The target is a DUF3224 domain-containing protein from Pseudoteredinibacter isoporae.

Target sequence: MALTINAQVQVQQWDEHEYMEGTNIHKQSQADIKQRYSGDLEGSSELRYLMSYPDETQAKFVGFEHVSGDWQGKPFGLVLEHHGEFKNGVASSQFEVLSASGAFAHHLGHGRFAAGKGGSFSFELELEER

Starting nanobody binder, numbered sequentially along the chain: QVQLVESGGGPVEAGGSLRLSCAASGRTLNSYNMAWFRQAPGKEREFLSVLIAIVDFASIADSVKGRFTMSRDPAKITVYLQMNGLKPEDTAVYYCAAGGLYFRGDYYTPEAFDDWGQGTQVTVSS

In silico complex, binder last:
Amino acid sequence: MALTINAQVQVQQWDEHEYMEGTNIHKQSQADIKQRYSGDLEGSSELRYLMSYPDETQAKFVGFEHVSGDWQGKPFGLVLEHHGEFKNGVASSQFEVLSASGAFAHHLGHGRFAAGKGGSFSFELELEER
Amino acid sequence: QVQLVESGGGPVEAGGSLRLSCAASGRTLNSYNMAWFRQAPGKEREFLSVLIAIVDFASIADSVKGRFTMSRDPAKITVYLQMNGLKPEDTAVYYCAAGGLYFRGDYYTPEAFDDWGQGTQVTVSS
Repeated sequence: MALTINAQVQVQQWDEHEYMEGTNIHKQSQADIKQRYSGDLEGSSELRYLMSYPDETQAKFVGFEHVSGDWQGKPFGLVLEHHGEFKNGVASSQFEVLSASGAFAHHLGHGRFAAGKGGSFSFELELEER
Repeated sequence: QVQLVESGGGPVEAGGSLRLSCAASGRTLNSYNMAWFRQAPGKEREFLSVLIAIVDFASIADSVKGRFTMSRDPAKITVYLQMNGLKPEDTAVYYCAAGGLYFRGDYYTPEAFDDWGQGTQVTVSS
């Protein structure tokens, strides 16, 4: 049985620091991020992205997100593997569920997010029972 | 190469509010990190806030958190610094800055920004 979950994600903290030195215009950095979920999921997450900037207007990023919270009053945990980009003024990602606990313990899944305004993102997750 | 013009400074009484504006020369800023800094006489430029382009999220320096907020208009050609609860120690020249995403340095340092406005004076009287 497929389960579709929609939530809004609000960035609460974004700490980004370069981790490589060089004279090229390329920047490599890591971002440690805290987020809050509302909607179908109520909770929070912590994630770390490795960021690559091919030019002054684009980014590519990969990373893991640890989400915890409640779904329909039941606790859950998720670990998500993200592959994303910032292009043409829009951040987006596709992700896979690497592990799940609580309400989602017997599910596999994938999903995506796309940027809104003010650090807010739409989040769509599709889960299927194993 | 973004040209920036600040406005909205001036004299204000302690406890008052001001809204600073920073306009780009007809260019959309949606792919640039935008920041506010200030500089009091004889001091180094102090980071106040940055609007992180990737996520459209404003990070505010702890020293002014709760009093200052940063935003931009929907067309992303103007950014604002809303300053509430102003104190005499907020007296400074306030600068707007812009930097491309790959520009080197941490975004809370002046080195991360390529383009700067000329500044607008804020003077807070007791």

All structures and effects on binding here are computed estimates, and none has been measured.

## Design 1: V55P

Modelling places V55P, in CDR2, far below the starting design. Binder V55 rests against target W14 and F121 and forms a backbone hydrogen bond with G119. Proline has no amide hydrogen and constrains the chain, which may disrupt that pairing, but the variant yields no reliable pose to check.

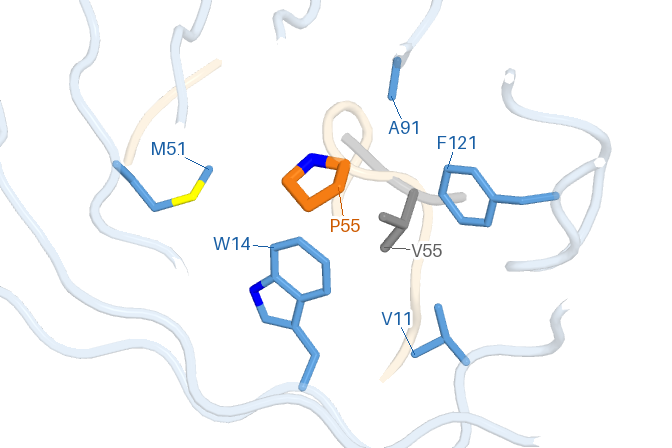
V55P laid onto the earlier pose near target V11, W14 and F121, with the old side chain gray, the new one orange and target residues blue. Each close-up shows one of several predicted models, with close polar atoms joined by dashes; a bond that most other predictions lack is treated as absent in the text.

## Design 2: I52Q and Y102K

Together, I52Q in CDR2 and Y102K in CDR3 produce looser predicted binding. Q52 still meets target W14, while K102 keeps target D55 and E56 and adds contacts with H26 and K27. A polar glutamine may suit the tryptophan less than isoleucine does, though neither substitution is tested alone.

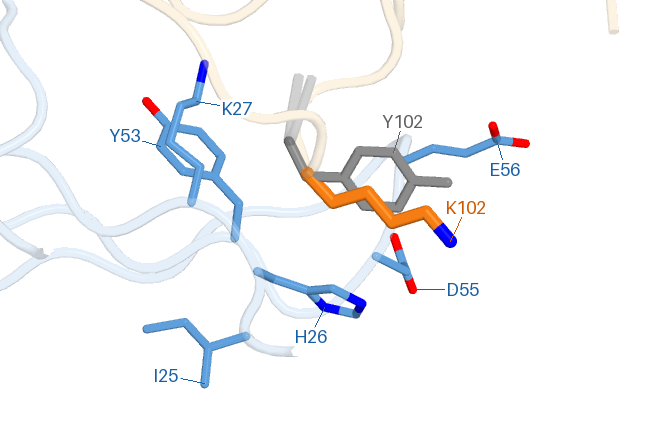
Y102K with target H26, K27, D55 and E56.

## Design 3: I54L, Y102I and R104K

After I54L, Y102I and R104K, predicted binding moves downward. L54 trades target Y53 for W14, and I102 adds target I25. The clearest loss is at binder R104, whose salt bridge to target E18 and hydrogen bond to the G22 backbone disappear. Lysine keeps the charge but only grazes E18, so arginine's reach and branched tip may matter.

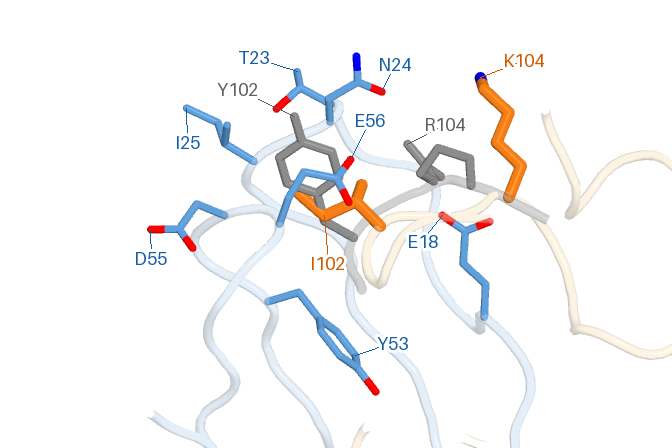
Y102I and R104K with target E18, I25, D55 and E56.

## Design 4: Y102S

With Y102S, the binder is expected to outbind the starting design. Tyrosine lies against target D55 and E56, whereas serine touches Y53 and D55 and hydrogen-bonds to the E56 backbone. Farther along CDR3, the binder gains contacts with target E16, E18 and K27, suggesting that a small polar residue lets the loop settle. This becomes the working design.

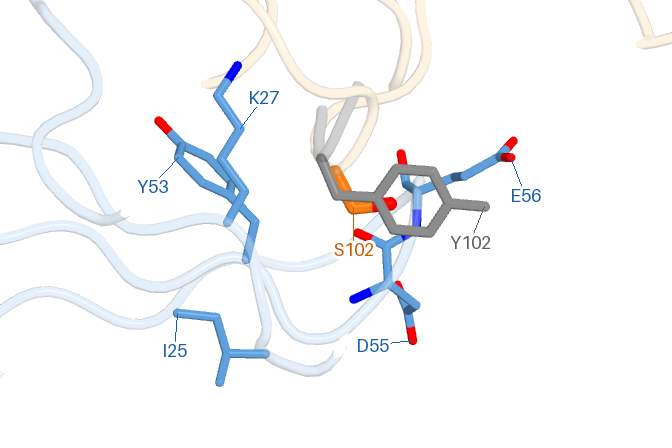
Y102S with target Y53, D55 and E56.

## Design 5: Y107G and Y108D

In the prediction, Y107G with Y108D appears to compromise binding. Binder Y107 lies on target E16, while Y108 hydrogen-bonds to D15 and the E16 backbone and rests on H17. Neither replacement holds a lasting contact. Glycine offers no side chain, and aspartate is probably unwelcome beside this acidic strand.

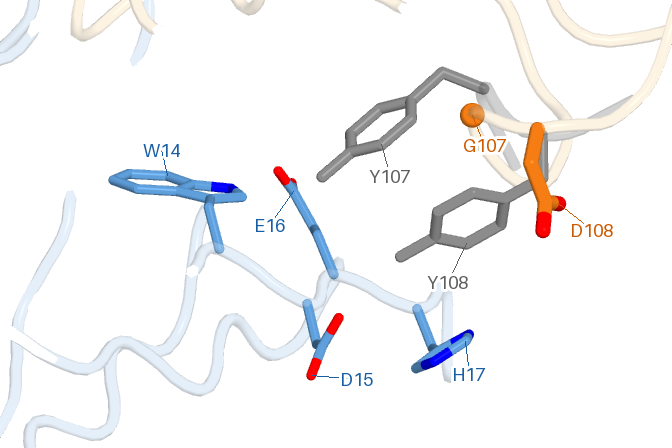
Y107G and Y108D with target W14, D15, E16 and H17.

## Design 6: S59T and L101M

For S59T with L101M, the forecast is little change. T59 gives up a marginal contact with target W14. M101 covers the same target residues as leucine (Y53, E56, T57, Q58 and F86), though the backbone hydrogen bond with E56 goes. This patch seems to accept either hydrophobic side chain, and the working design stays as it is.

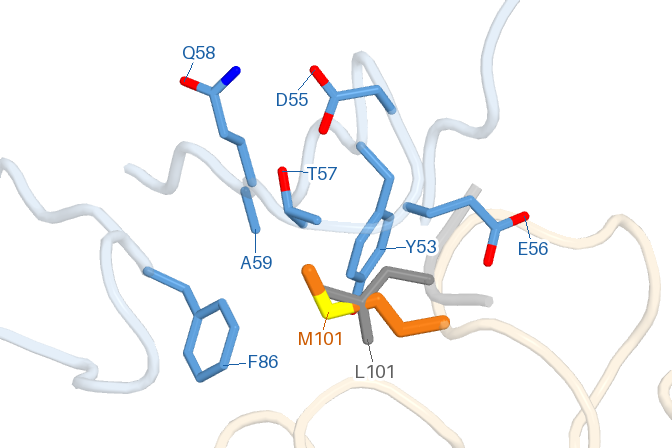
L101M with target Y53, E56, T57, Q58 and F86.

## Design 7: I54L, D56E and R104L

The combination of I54L, D56E and R104L falls far below the working design in predicted binding. L54 keeps its neighbors and adds target A91. However, the longer glutamate loses binder D56's hydrogen bonds to target G118 and G119, and uncharged L104 cannot replace arginine's salt bridge to target E18. Losing polar anchors in both loops plausibly explains the drop.

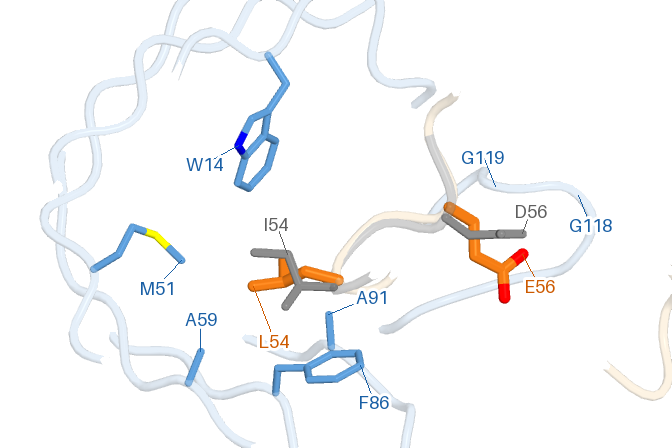
I54L and D56E with target W14, F86, A91, G118 and G119.

## Design 8: G99R

Compared with the working design, G99R gives weaker predicted binding. Binder G99 makes no steady contact, but arginine brings a positive charge close to target K27. Binder G105 and D106 also lose hydrogen bonds to the target, so repulsion and added bulk may be displacing CDR3.

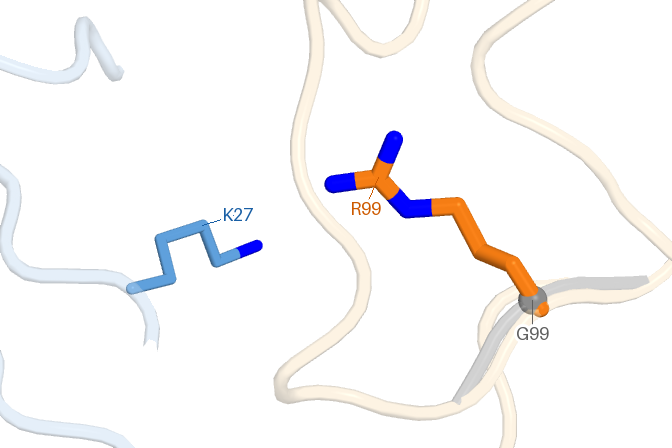
G99R with target K27.

## Design 9: F57Y and Y108R

With F57Y and Y108R, computed binding declines. Y57 keeps phenylalanine's contacts along target V11 to W14 and adds a hydrogen bond to the Q12 backbone. R108 forms a salt bridge with target D15 but abandons E16 and H17, and binder R104 loses its bridge to E18. The new bonds apparently fail to repay these losses.

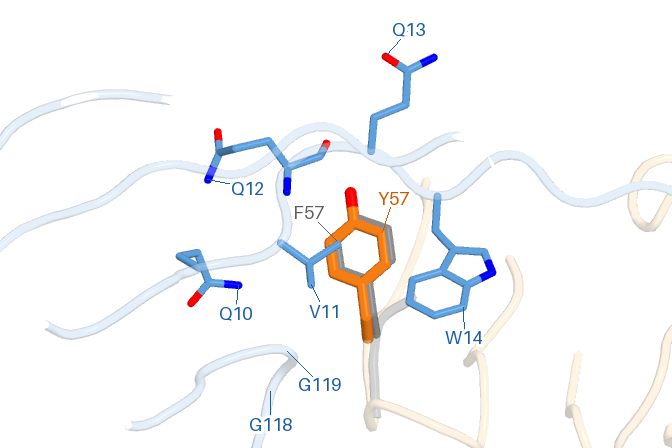
F57Y with target V11, Q12, Q13 and W14.

## Design 10: G100D

Carrying G100D, the binder is predicted to track the working design closely. Aspartate turns a glancing contact with target E56 into a fuller one, while binder S102 loses its contact with target Y53 and its bond to the E56 backbone. These changes may cancel, and the substitution is not kept.

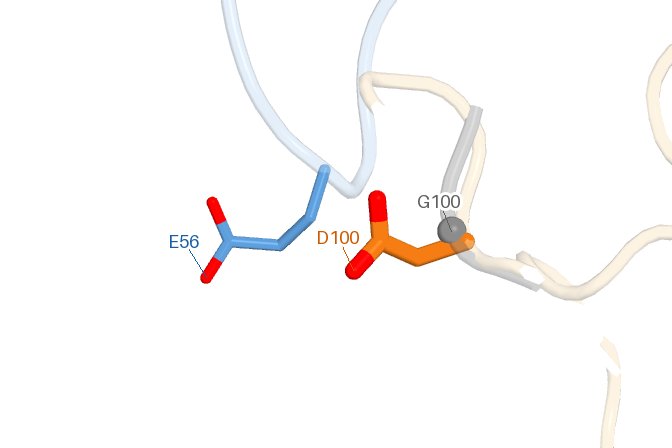
G100D with target E56.

## Design 11: Y32R and S102G

Y32R in CDR1, paired with S102G, appears to weaken modelled binding. R32 loses tyrosine's faint contact with target E56. G102 loses serine's hydrogen bond to the E56 backbone, and neighboring binder L101 loses its own. Small size alone may not suffice at 102, although Y32R could share the responsibility.

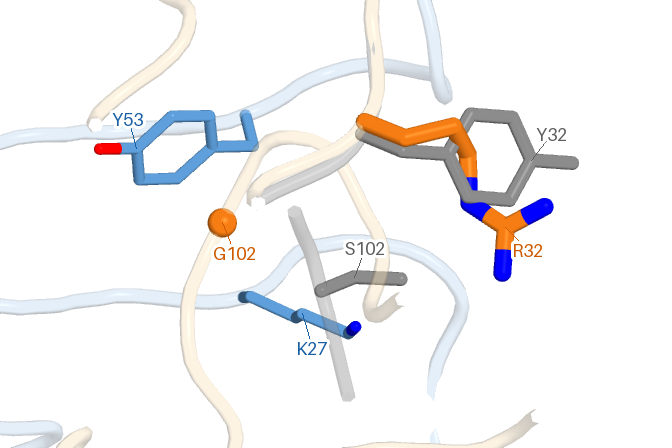
S102G and Y32R with target K27 and Y53, the old binder laid onto the new pose.

## Design 12: N30S, I54M and Y107K

The outlook for N30S, I54M and Y107K is much worse binding. S30, like asparagine, only brushes the target. M54 adds target M51 and F61 to W14 and F86, and K107 still meets target E16. Binder S102 and F103 lose hydrogen bonds, but the contacts do not readily explain so large a fall.

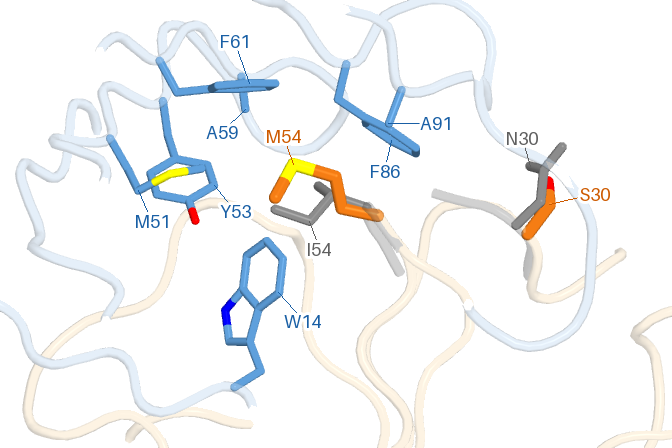
I54M and N30S with target W14, M51, F61 and F86.

## Design 13: F57H, G105Q and Y108A

The prediction puts F57H with G105Q and Y108A far beneath the working design, and no dependable pose emerges. Beforehand, binder F57 covers target V11 to W14, the G105 backbone bonds to target E18 and K27, and Y108 engages target D15 to H17. Shrinking both aromatic residues while enlarging a glycine may disturb too much at once.

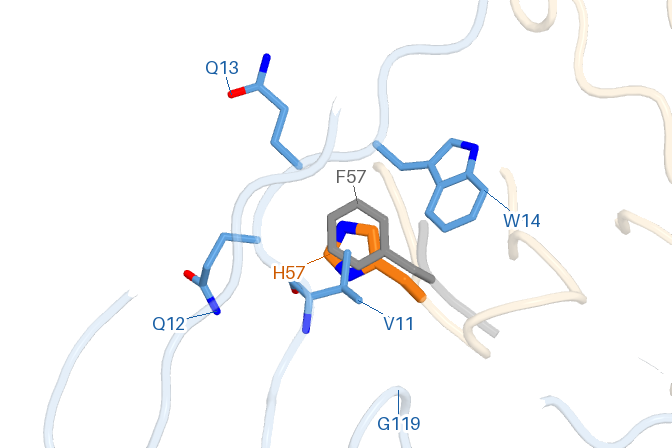
F57H with target V11, Q12, Q13 and W14.

## Design 14: S31H

S31H, in CDR1, produces predicted binding about equal to the working design's. Histidine keeps serine's contact with target T57 and also reaches F86. There seems to be room for the ring but little reward, and it is not adopted here.

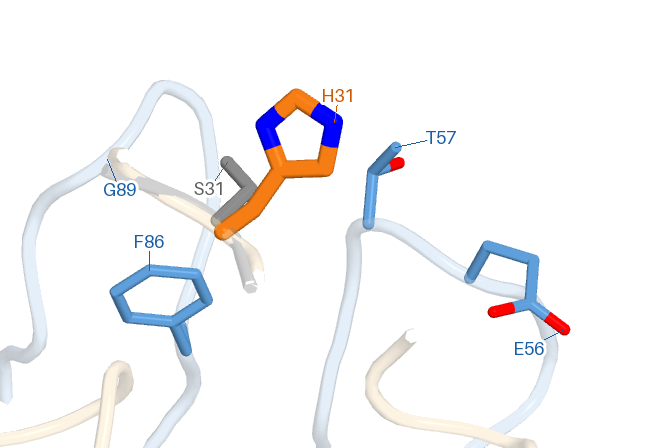
S31H with target T57 and F86.

## Design 15: S31H, G100D and Y107L

After S31H, G100D and Y107L together, predicted binding rises. H31 touches target T57, D100 lies against target E56 despite their like charges, and L107 preserves tyrosine's contact with target E16. The first two are neutral individually, which points to Y107L or a joint effect, though the contacts give no clear reason. All three enter the working design.

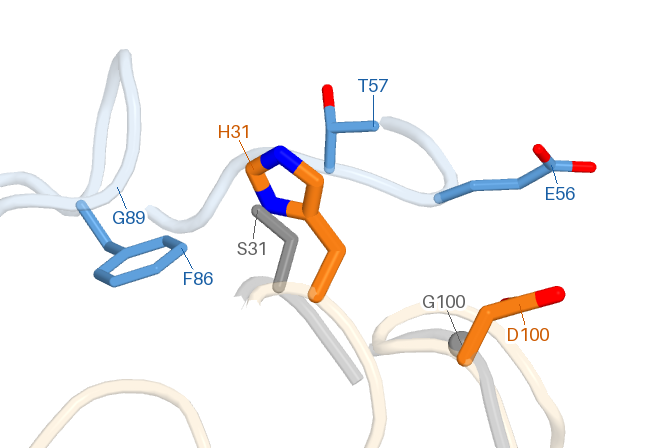
S31H and G100D with target E56, T57 and F86.

## Design 16: F103Y

With F103Y, the binder is expected to fall far short of the working design. Phenylalanine only skims target K27, and the tyrosine's backbone hydrogen-bonds to it. In CDR2, however, binder V55 and D56 lose hydrogen bonds to target G119 and G118. The added hydroxyl may shift how the loops sit, an indirect effect.

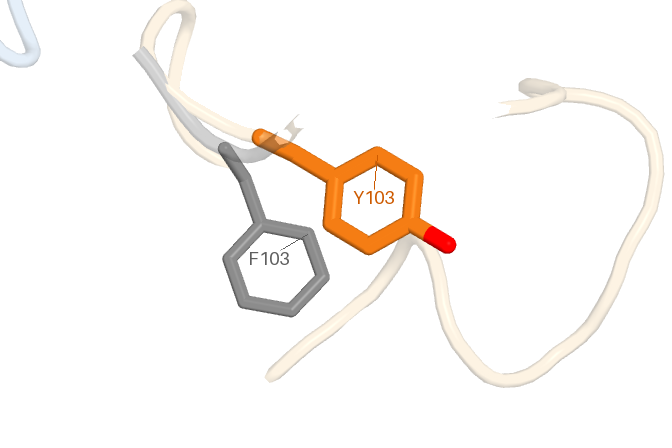
F103Y, with no target residue close enough to be drawn.

## Design 17: T28N and A112G

T28N in CDR1 with A112G in CDR3 appears to boost predicted binding. Neither position holds a steady target contact before or after. Elsewhere, binder S59 gains a hydrogen bond to the target W14 backbone and S102 settles against target E56, perhaps through a change in loop shape. Both substitutions are kept.

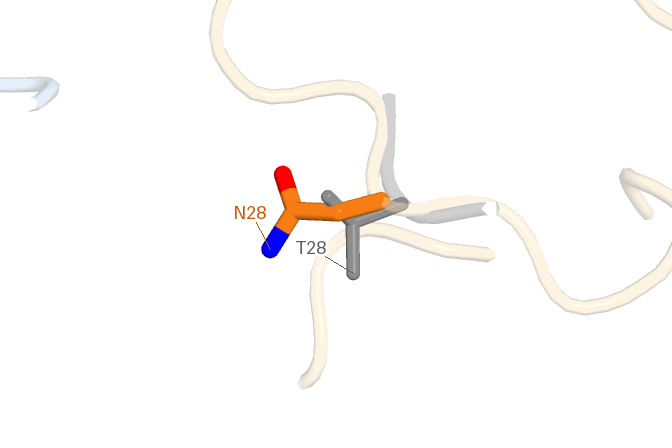
T28N, with no target residue close enough to be drawn.

## The resulting binder

Design 17 is the best overall, carrying T28N, S31H, G100D, Y102S, Y107L and A112G. It is predicted to bind far better than the starting design, with a confidently modelled interface.

Final sequence: QVQLVESGGGPVEAGGSLRLSCAASGRNLNHYNMAWFRQAPGKEREFLSVLIAIVDFASIADSVKGRFTMSRDPAKITVYLQMNGLKPEDTAVYYCAAGDLSFRGDLYTPEGFDDWGQGTQVTVSS

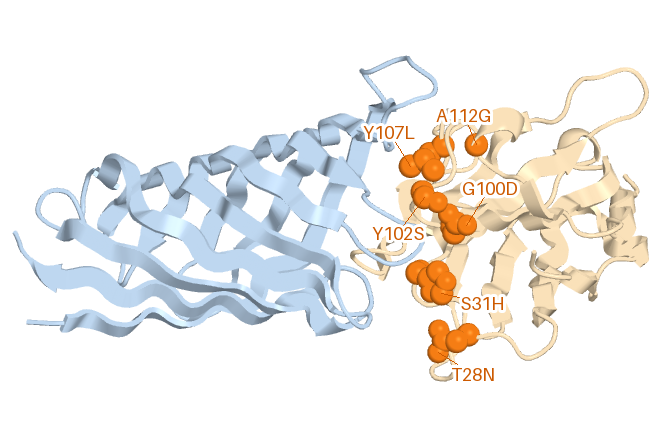
The final complex, with the target pale blue, the binder pale orange and side chains that differ from the start as orange spheres.

## What this target wants

In CDR2, the predictions favor hydrophobic side chains around target W14: binder I52, I54, V55 and the aromatic F57, with I54 also reaching target F86. Binder V55 and the short D56 pair with the backbone of target G118 and G119, a pairing that several of the poorest designs lose.

In CDR3, they favor leucine or methionine at 101 against target Y53 and F86, a small polar serine at 102, and phenylalanine at 103. Arginine at 104 bridges to target E18, glycine at 105 offers its backbone to the same residue, and leucine at 107 and tyrosine at 108 cover target E16 and H17.

The predictions argue against proline at binder position 55, arginine at 99 near target K27, and tyrosine at 103. Replacing I54, D56, F57, R104 or Y108 also looks risky, although those substitutions appear only in combinations. Extra local contacts often bring no predicted gain, so judge each substitution by whether both loops keep their hold.